The surface this binder covers on small ribosomal subunit protein uS17, from Gammaproteobacteria, is made largely of strands, with loops alongside. It mixes exposed aromatic and aliphatic side chains with positively charged ones.

The target sequence is: MSNVENVENKSGTLMGKVVSDNRQQTLKVKVSWSRRHERYGKVIKKDTTFHVHDPESVGKVGDLVEIKQVRPISKTKTWQLVQVIEKAE

The starting design, a 75-residue minibinder, is: DDEDEEEFLRAVEIYLVLYARYLEARAEGKKSDREARAEMVRDVRRFLRQNGFSDEMVEIMIQFTRNQLRMLEDQ

The predicted pose of the binder on its target:
């Protein structure tokens, strides 16, 4: 499977689930990770929420999406929607 | 909690660079996808250790890498 090379930035992508969308062309995407509890060894699930630009309003709550980091104009990191990987419905 | 997330985000910066290299290796076609994935996992471990991340964060990011790659494979 050929992946499109990143023509804007040579950076990879993350995948996560859309937990909200809004009329400002911005998604909240939750990326899951986990850590092991030091004392008991059980897995503790964690997530990080990214604010993702979706100018065409493609993403919907529950979708699995791919996002990429774009070079910031300011110090704040900026993420952009690459594609919907799996629709919730 | 904030400290853990901050360390995770720093590790993600390295992860993204390595993922881009993985995509290049796949595009070149010199390695199988399986070989390229294995190399990426090894590189995640190596580069995070070289950059002073805790052993716990290294293991977190190895599992994170495998899960991310699995999501691409399973669609």
């Amino acid at each position: 499977m050929s992946n499109v090379e990143n023509v804007e930035n040579k950076s990879g992508t993350l995948m996560g689930k859309v937990v909200s969308d809004n009329r400002q062309q911005t998604l909240k995407v939750k990326v899951s990770w986990s850590r092991r509890h030091e004392r008991y060894g059980k897995v503790i699930k964690k997530d990080t929420t990214f604010h993702v630009h979706d100018p065409e309003s493609v993403g919907k709550v529950g979708d699995l999406v791919e996002i990429k980091q774009v070079r910031p104009i300011s110090k704040t990191k900026t993420w952009q929607l690459v594609q919907v990987i799996e629709k919730a419905e | 909690d904030d400290e853990d997330e901050e360390e995770f985000l720093r590790a993600v910066e390295i992860y993204l660079v390595l993922y881009a290299r993985y995509l290049e290796a796949r595009a070149e076609g010199k390695k199988s996808d399986r070989e390229a994935r294995a190399e990426m996992v090894r590189d995640v471990r190596r580069f995070l250790r070289q950059n002073g991340f805790s052993d716990e964060m290294v293991e977190i990011m190895i599992q994170f890498t495998r899960n991310q790659l699995r999501m691409l494979e399973d669609q």

All structures and outcomes here come from computation, and none from experiment. The binder's first and third helices lie across target L14, M15, W33 and F50, with acidic side chains reaching toward target R35 and K46. Each candidate carries mutations in the binder and is compared with the reference, the best design up to that point.

Does the candidate with E5H and L72V enhance binding to the target? No, predicted binding is essentially unaltered. In the first helix, E5 hydrogen-bonds to target T48, whereas histidine only grazes that area. In the third, valine keeps leucine's contact with target M15. The hydrogen bond seems dispensable, and the reference stands.

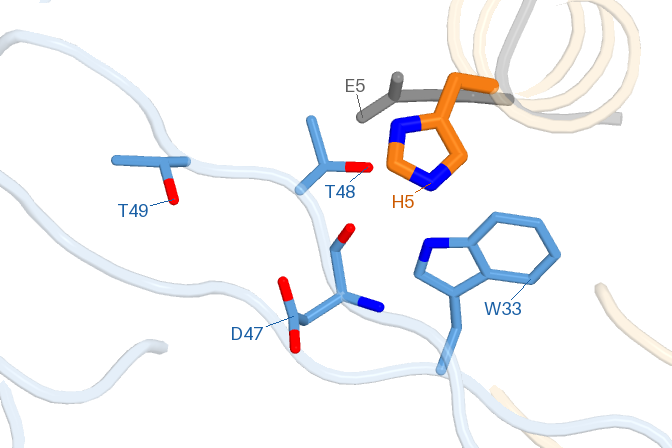
E5H beside target W33, D47, T48 and T49, with the old side chain gray, the new one orange and the target's residues blue. The close-ups each come from a single predicted structure, whose polar contacts are dashed; the discussion ignores those that don't recur across predictions.

Do E5R and Y19I raise binding? They don't; predicted binding is flat. Arginine also gives up the bond to target T48, and isoleucine keeps target G12 but lets go of T13. New contacts, from binder F8 to target T48 and binder L16 to target W79, may compensate.

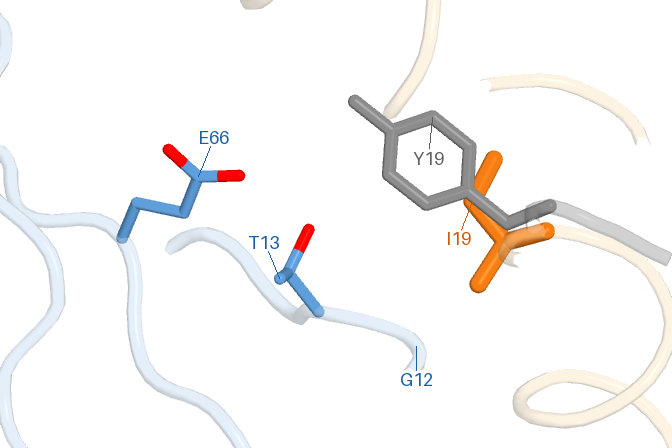
Y19I with target G12, T13 and E66.

Does the candidate with E5D and F8I lose affinity? Yes, the predicted loss is large. Aspartate hardly reaches target T48. Isoleucine still meets target W33 and adds K46, but has no flat ring to lay against the tryptophan. Polar links from binder D4 and E13 also break. Since position 5 has tolerated other changes, suspicion falls on position 8.

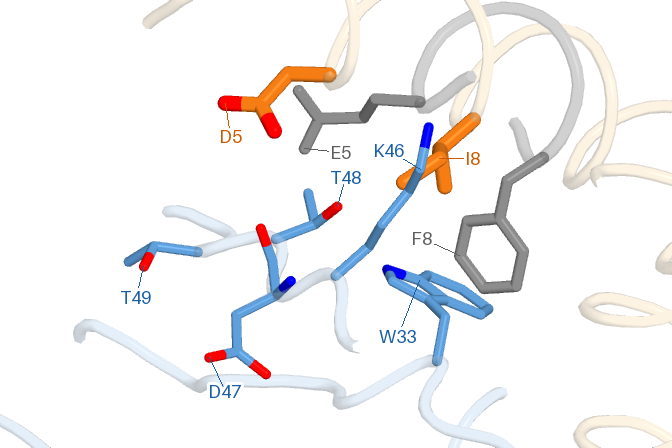
F8I and E5D among target W33, K46, D47, T48 and T49.

Is the candidate with E13Q and I60A a stronger binder, a weaker one, or unchanged? Stronger, by prediction. Glutamine keeps the hydrogen bond to target Q69 and replaces the salt bridge to K77 with another hydrogen bond. Alanine, in the third helix, leaves target W33 but stays against R35, while binder F8 gains target T48. Less bulk may let the helices settle closer, though neither mutation can be credited alone. This becomes the reference, and both are carried forward.

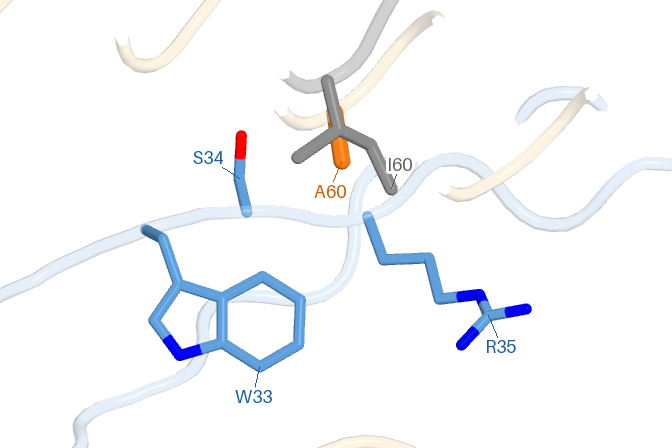
I60A beside target W33, S34 and R35.

Which direction does affinity move with F8L and E28H? Sharply downward, in the model. Phenylalanine spans target W33 and T48; leucine reaches only W33, and binder E5 loses T48 as well. Position 28 makes no lasting contact with either side chain, so the missing ring is the likelier cause.

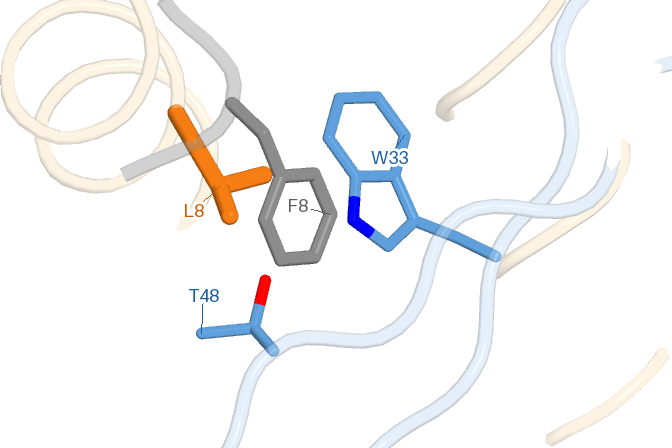
F8L with target W33 and T48.

Do E7W and F8L make the binder bind better? No, it is predicted to bind far worse. E7 has no regular partner in the reference, while F8 rests on target W33 and T48. The candidate cannot be placed reliably, so its contacts are unknown, but a new aromatic next door evidently fails to make up for F8.

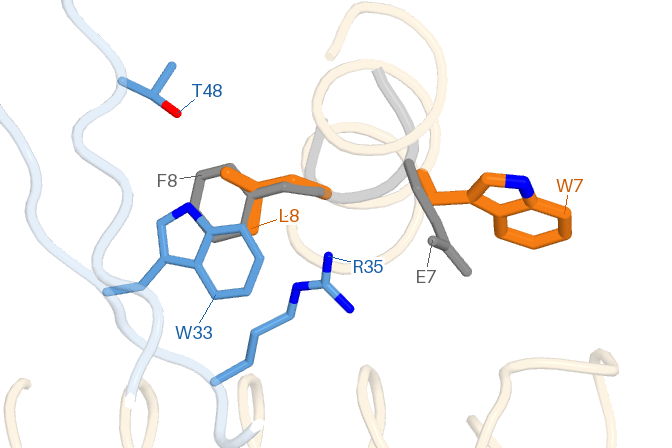
F8L and E7W with target W33, R35 and T48.

Do E24A and Q63M enhance binding? No, the computed result is about level. Position 24 has no persistent contact before or after, and methionine, like glutamine, merely skims target S34. Both appear peripheral here.

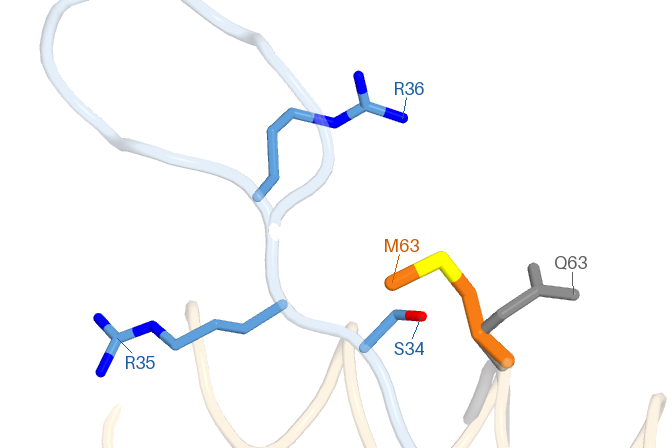
Q63M near target S34, R35 and R36.

Do F8I and V12M raise binding? They don't; they lower it greatly, by prediction. Isoleucine holds target W33 without T48, and binder E5 again loses its hold. Methionine, a helical turn along, trades valine's contact with target L14 for W33 and F50. Extra hydrophobic bulk nearby does not appear to replace the ring.

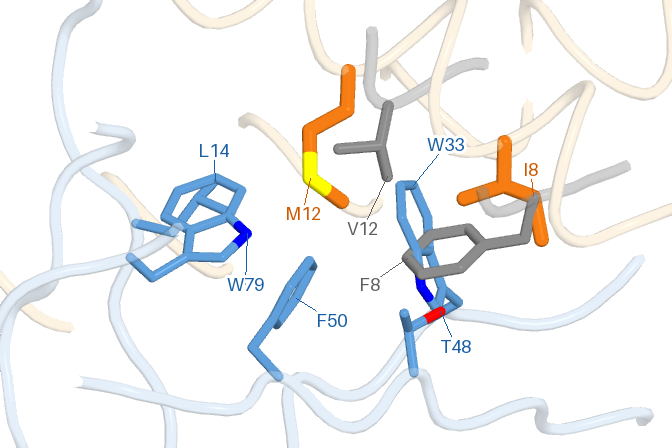
F8I and V12M among target L14, W33, T48, F50 and W79.

Does the candidate with F64V and Q75L lose affinity? Yes, predicted affinity falls. F64, in the third helix, bridges target L14, V31 and W33, but valine reaches only W33, and binder V12 and L16 lose L14 too. Terminal position 75 touches target I85 either way, so the loss probably comes from a poorly filled hydrophobic patch.

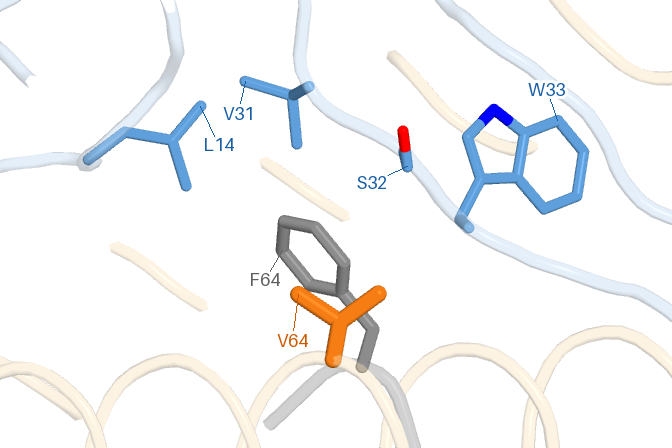
F64V with target L14, V31, S32 and W33.

Where do F8K and E59L belong: stronger, weaker or no change? Much weaker, as modelled, with no dependable binding arrangement. E59 has no settled partner in the reference. Lysine replaces the ring on target W33 and T48 with a positive charge near target K46, plausibly adding repulsion to lost packing.

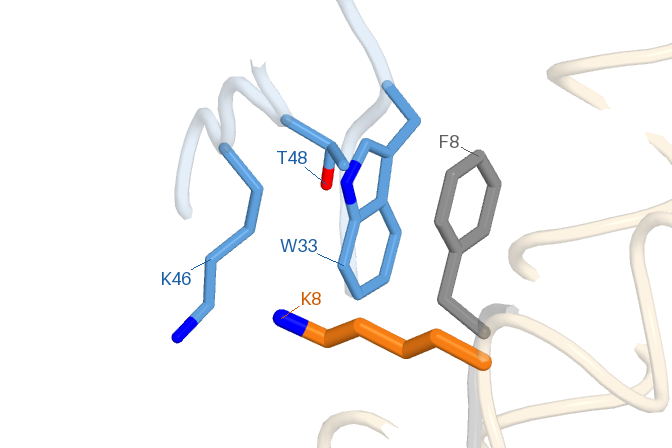
F8K, laid onto the earlier design's pose, with target W33, K46 and T48.

Which way does affinity go with D4E and A20Y? Nowhere; the prediction stays about where it was. Glutamate preserves aspartate's salt bridges to target R35 and K46 and adds contact with W33. Tyrosine extends alanine's contact with target S11 to K10. Either acid seems to suit this basic corner, and the added contacts bring no evident gain.

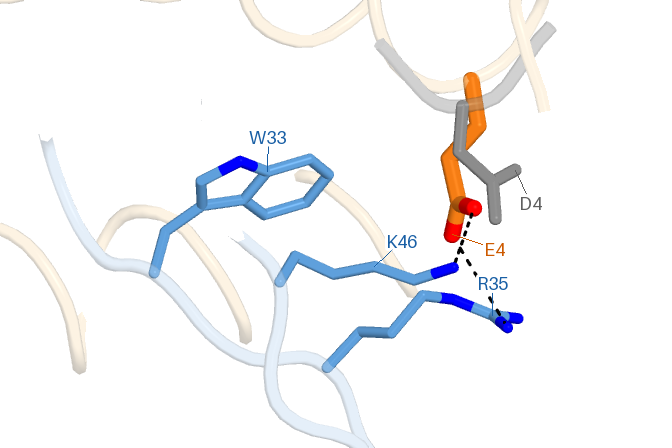
D4E with target W33, R35 and K46.

Does the binder do better with D4G and Q68Y? No, predicted binding is far worse. Glycine surrenders the salt bridges to target R35 and K46, and may loosen the first helix. In the third, tyrosine drops glutamine's hydrogen bond to the target M15 backbone, though it bonds to T13 and lies against L14 and M15. Either mutation could be responsible.

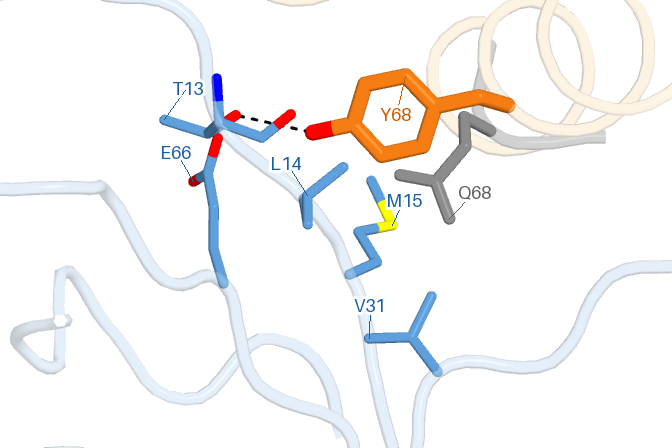
Q68Y among target T13, L14, M15, V31 and E66.

Does the candidate with Y19F and E24A enhance binding? No, binding is expected to be much the same. Phenylalanine covers target G12 and T13 just as tyrosine does, suggesting the hydroxyl adds little. Position 24 again stays clear of the target.

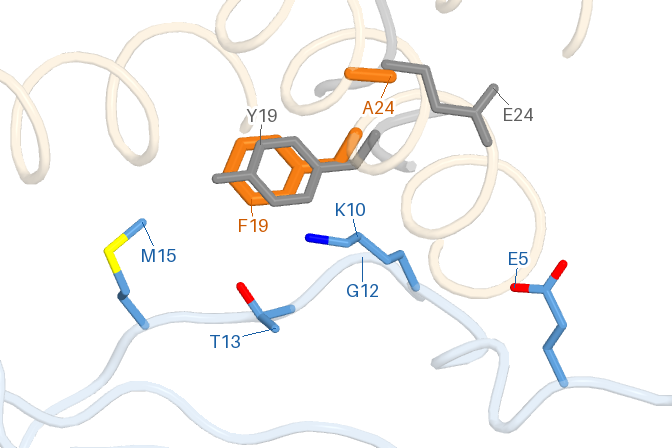
Y19F and E24A with the target's E5, K10, G12, T13 and M15.

Do Q63F and F64Y raise binding? They don't; they lower it in the model. Position 63 still only brushes target S34. Tyrosine at 64 keeps target L14 and V31 but loses W33, and binder E5 and Q68 lose hydrogen bonds. A hydroxyl may fit badly in this nonpolar patch. Like the smaller valine, tyrosine fails to span it.

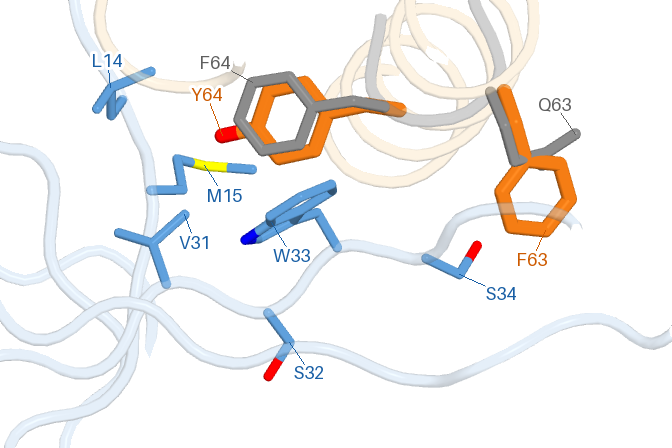
F64Y and Q63F with target L14, M15, V31, S32, W33 and S34.

Is affinity lost with F8V and Q68E? Yes, heavily, by prediction, and no trustworthy complex emerges. Valine removes the ring from target W33 and T48. Glutamate lacks the amide with which Q68 can donate a hydrogen bond to the target M15 backbone. Given the earlier changes at position 8, F8V alone might suffice.

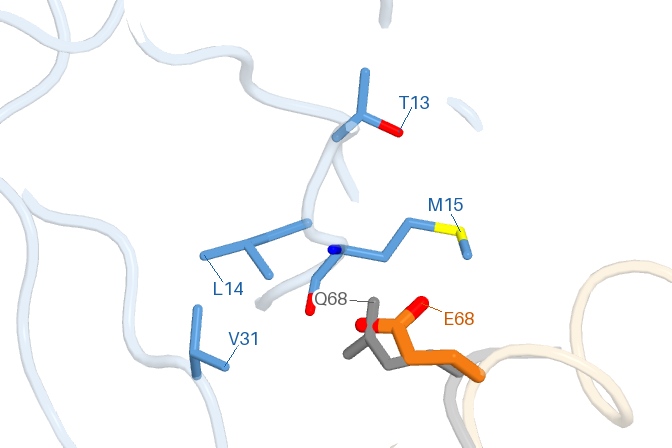
Q68E, laid onto the earlier design's pose, with target T13, L14, M15 and V31.

Are V17P and E56L stronger, weaker or unchanged? Stronger, as computed. E56, in the third helix, forms a salt bridge with target R35 and bonds to the E38 backbone, but also sits near E38's negative charge. Leucine gives up those bonds and rests against E38 without repulsion. Binder M57 now meets target R35, and binder E24 and E59 pair with target K10 and R36. Relieving the charge clash is a plausible reason, but proline could contribute: although position 17 stays off the target, it may reshape the first helix. This becomes the reference, keeping both mutations.

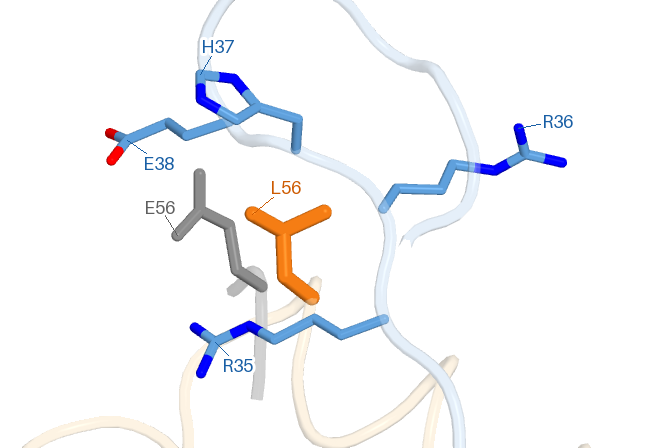
E56L with target R35, R36, H37 and E38.

Which direction does affinity take with L9M and S54T? Predicted affinity stays put. Methionine takes over leucine's contact with target F50, a like-for-like hydrophobic swap. Threonine, in a binder loop, loses serine's hydrogen bond to target R35, and binder E7 and M57 let go of R35 too, at little apparent cost.

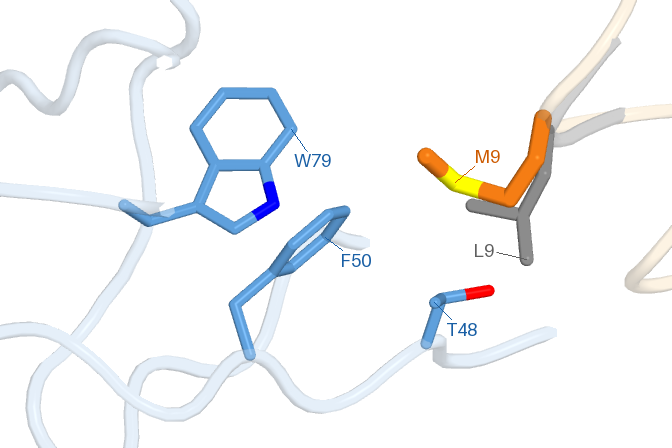
L9M with target T48, F50 and W79.

Do D1E and E7M make it bind better? No, modelled binding stays about the same. Either acid at the binder's tip only just reaches target K46. Methionine forfeits the salt bridge that E7 makes to target R35 in this reference, perhaps affordable because binder D4 still pairs with that arginine.

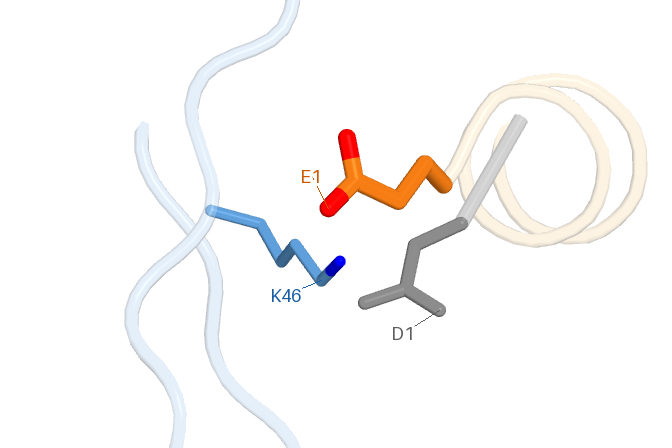
D1E near target K46.

Does the candidate with F8Q and R21I enhance binding? No, it sharply reduces predicted binding, and its position on the target is uncertain. R21 has only a glancing contact with target V7 in the reference. Polar glutamine replacing the ring on target W33 and T48 is the more probable cause.

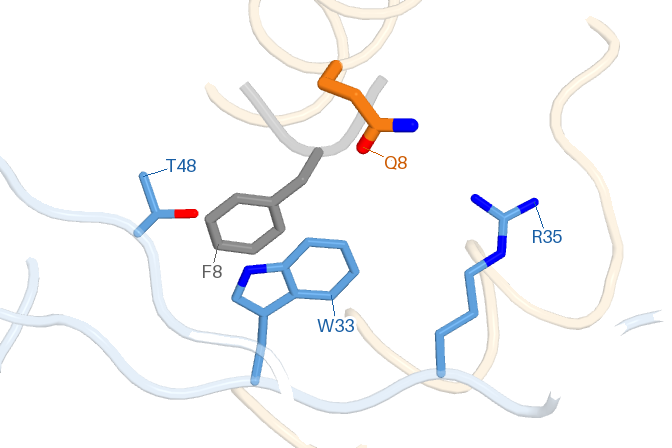
F8Q, laid onto the earlier design's pose, with target W33, R35 and T48.

The best design overall carries E13Q, V17P, E56L and I60A. It is predicted to bind far better than the start, with a confidently modelled interface.

Its sequence is: DDEDEEEFLRAVQIYLPLYARYLEARAEGKKSDREARAEMVRDVRRFLRQNGFSDLMVEAMIQFTRNQLRMLEDQ

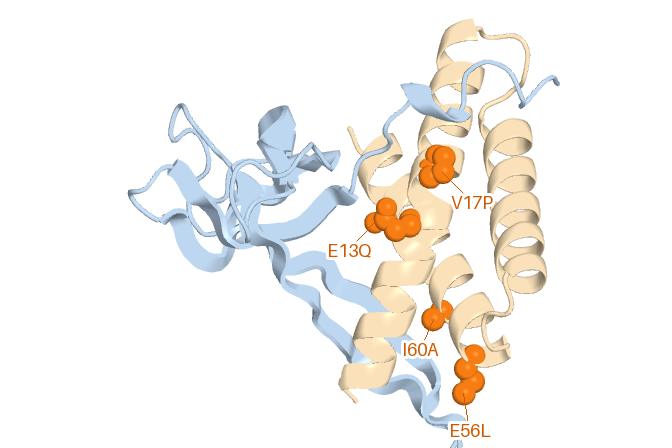
The whole final complex, with the target pale blue, the binder pale orange and side chains that differ from the start as orange spheres.

What, then, does this target want? The predictions favor phenylalanine at binder position 8, against target W33 and T48, and at 64, across target L14, V31 and W33. Every candidate replacing F8 fares far worse, and both replacing F64 fare worse, although each carries a second mutation. Around these rings, binder L9, V12, Y15 and L16 supply hydrophobic cover for target L14 and F50.

At the margins, the predictions favor an acid at position 4 for target R35 and K46, and glutamine at 68 for the target M15 backbone, though the evidence does not separate their contributions. They also favor glutamine at 13 together with a small residue at 60, and leucine at 56 together with proline at 17. Positions 5, 19 and 24 look more forgiving. The things to avoid are giving up either phenylalanine, even for another hydrophobic residue, and probably placing a negative charge against target E38.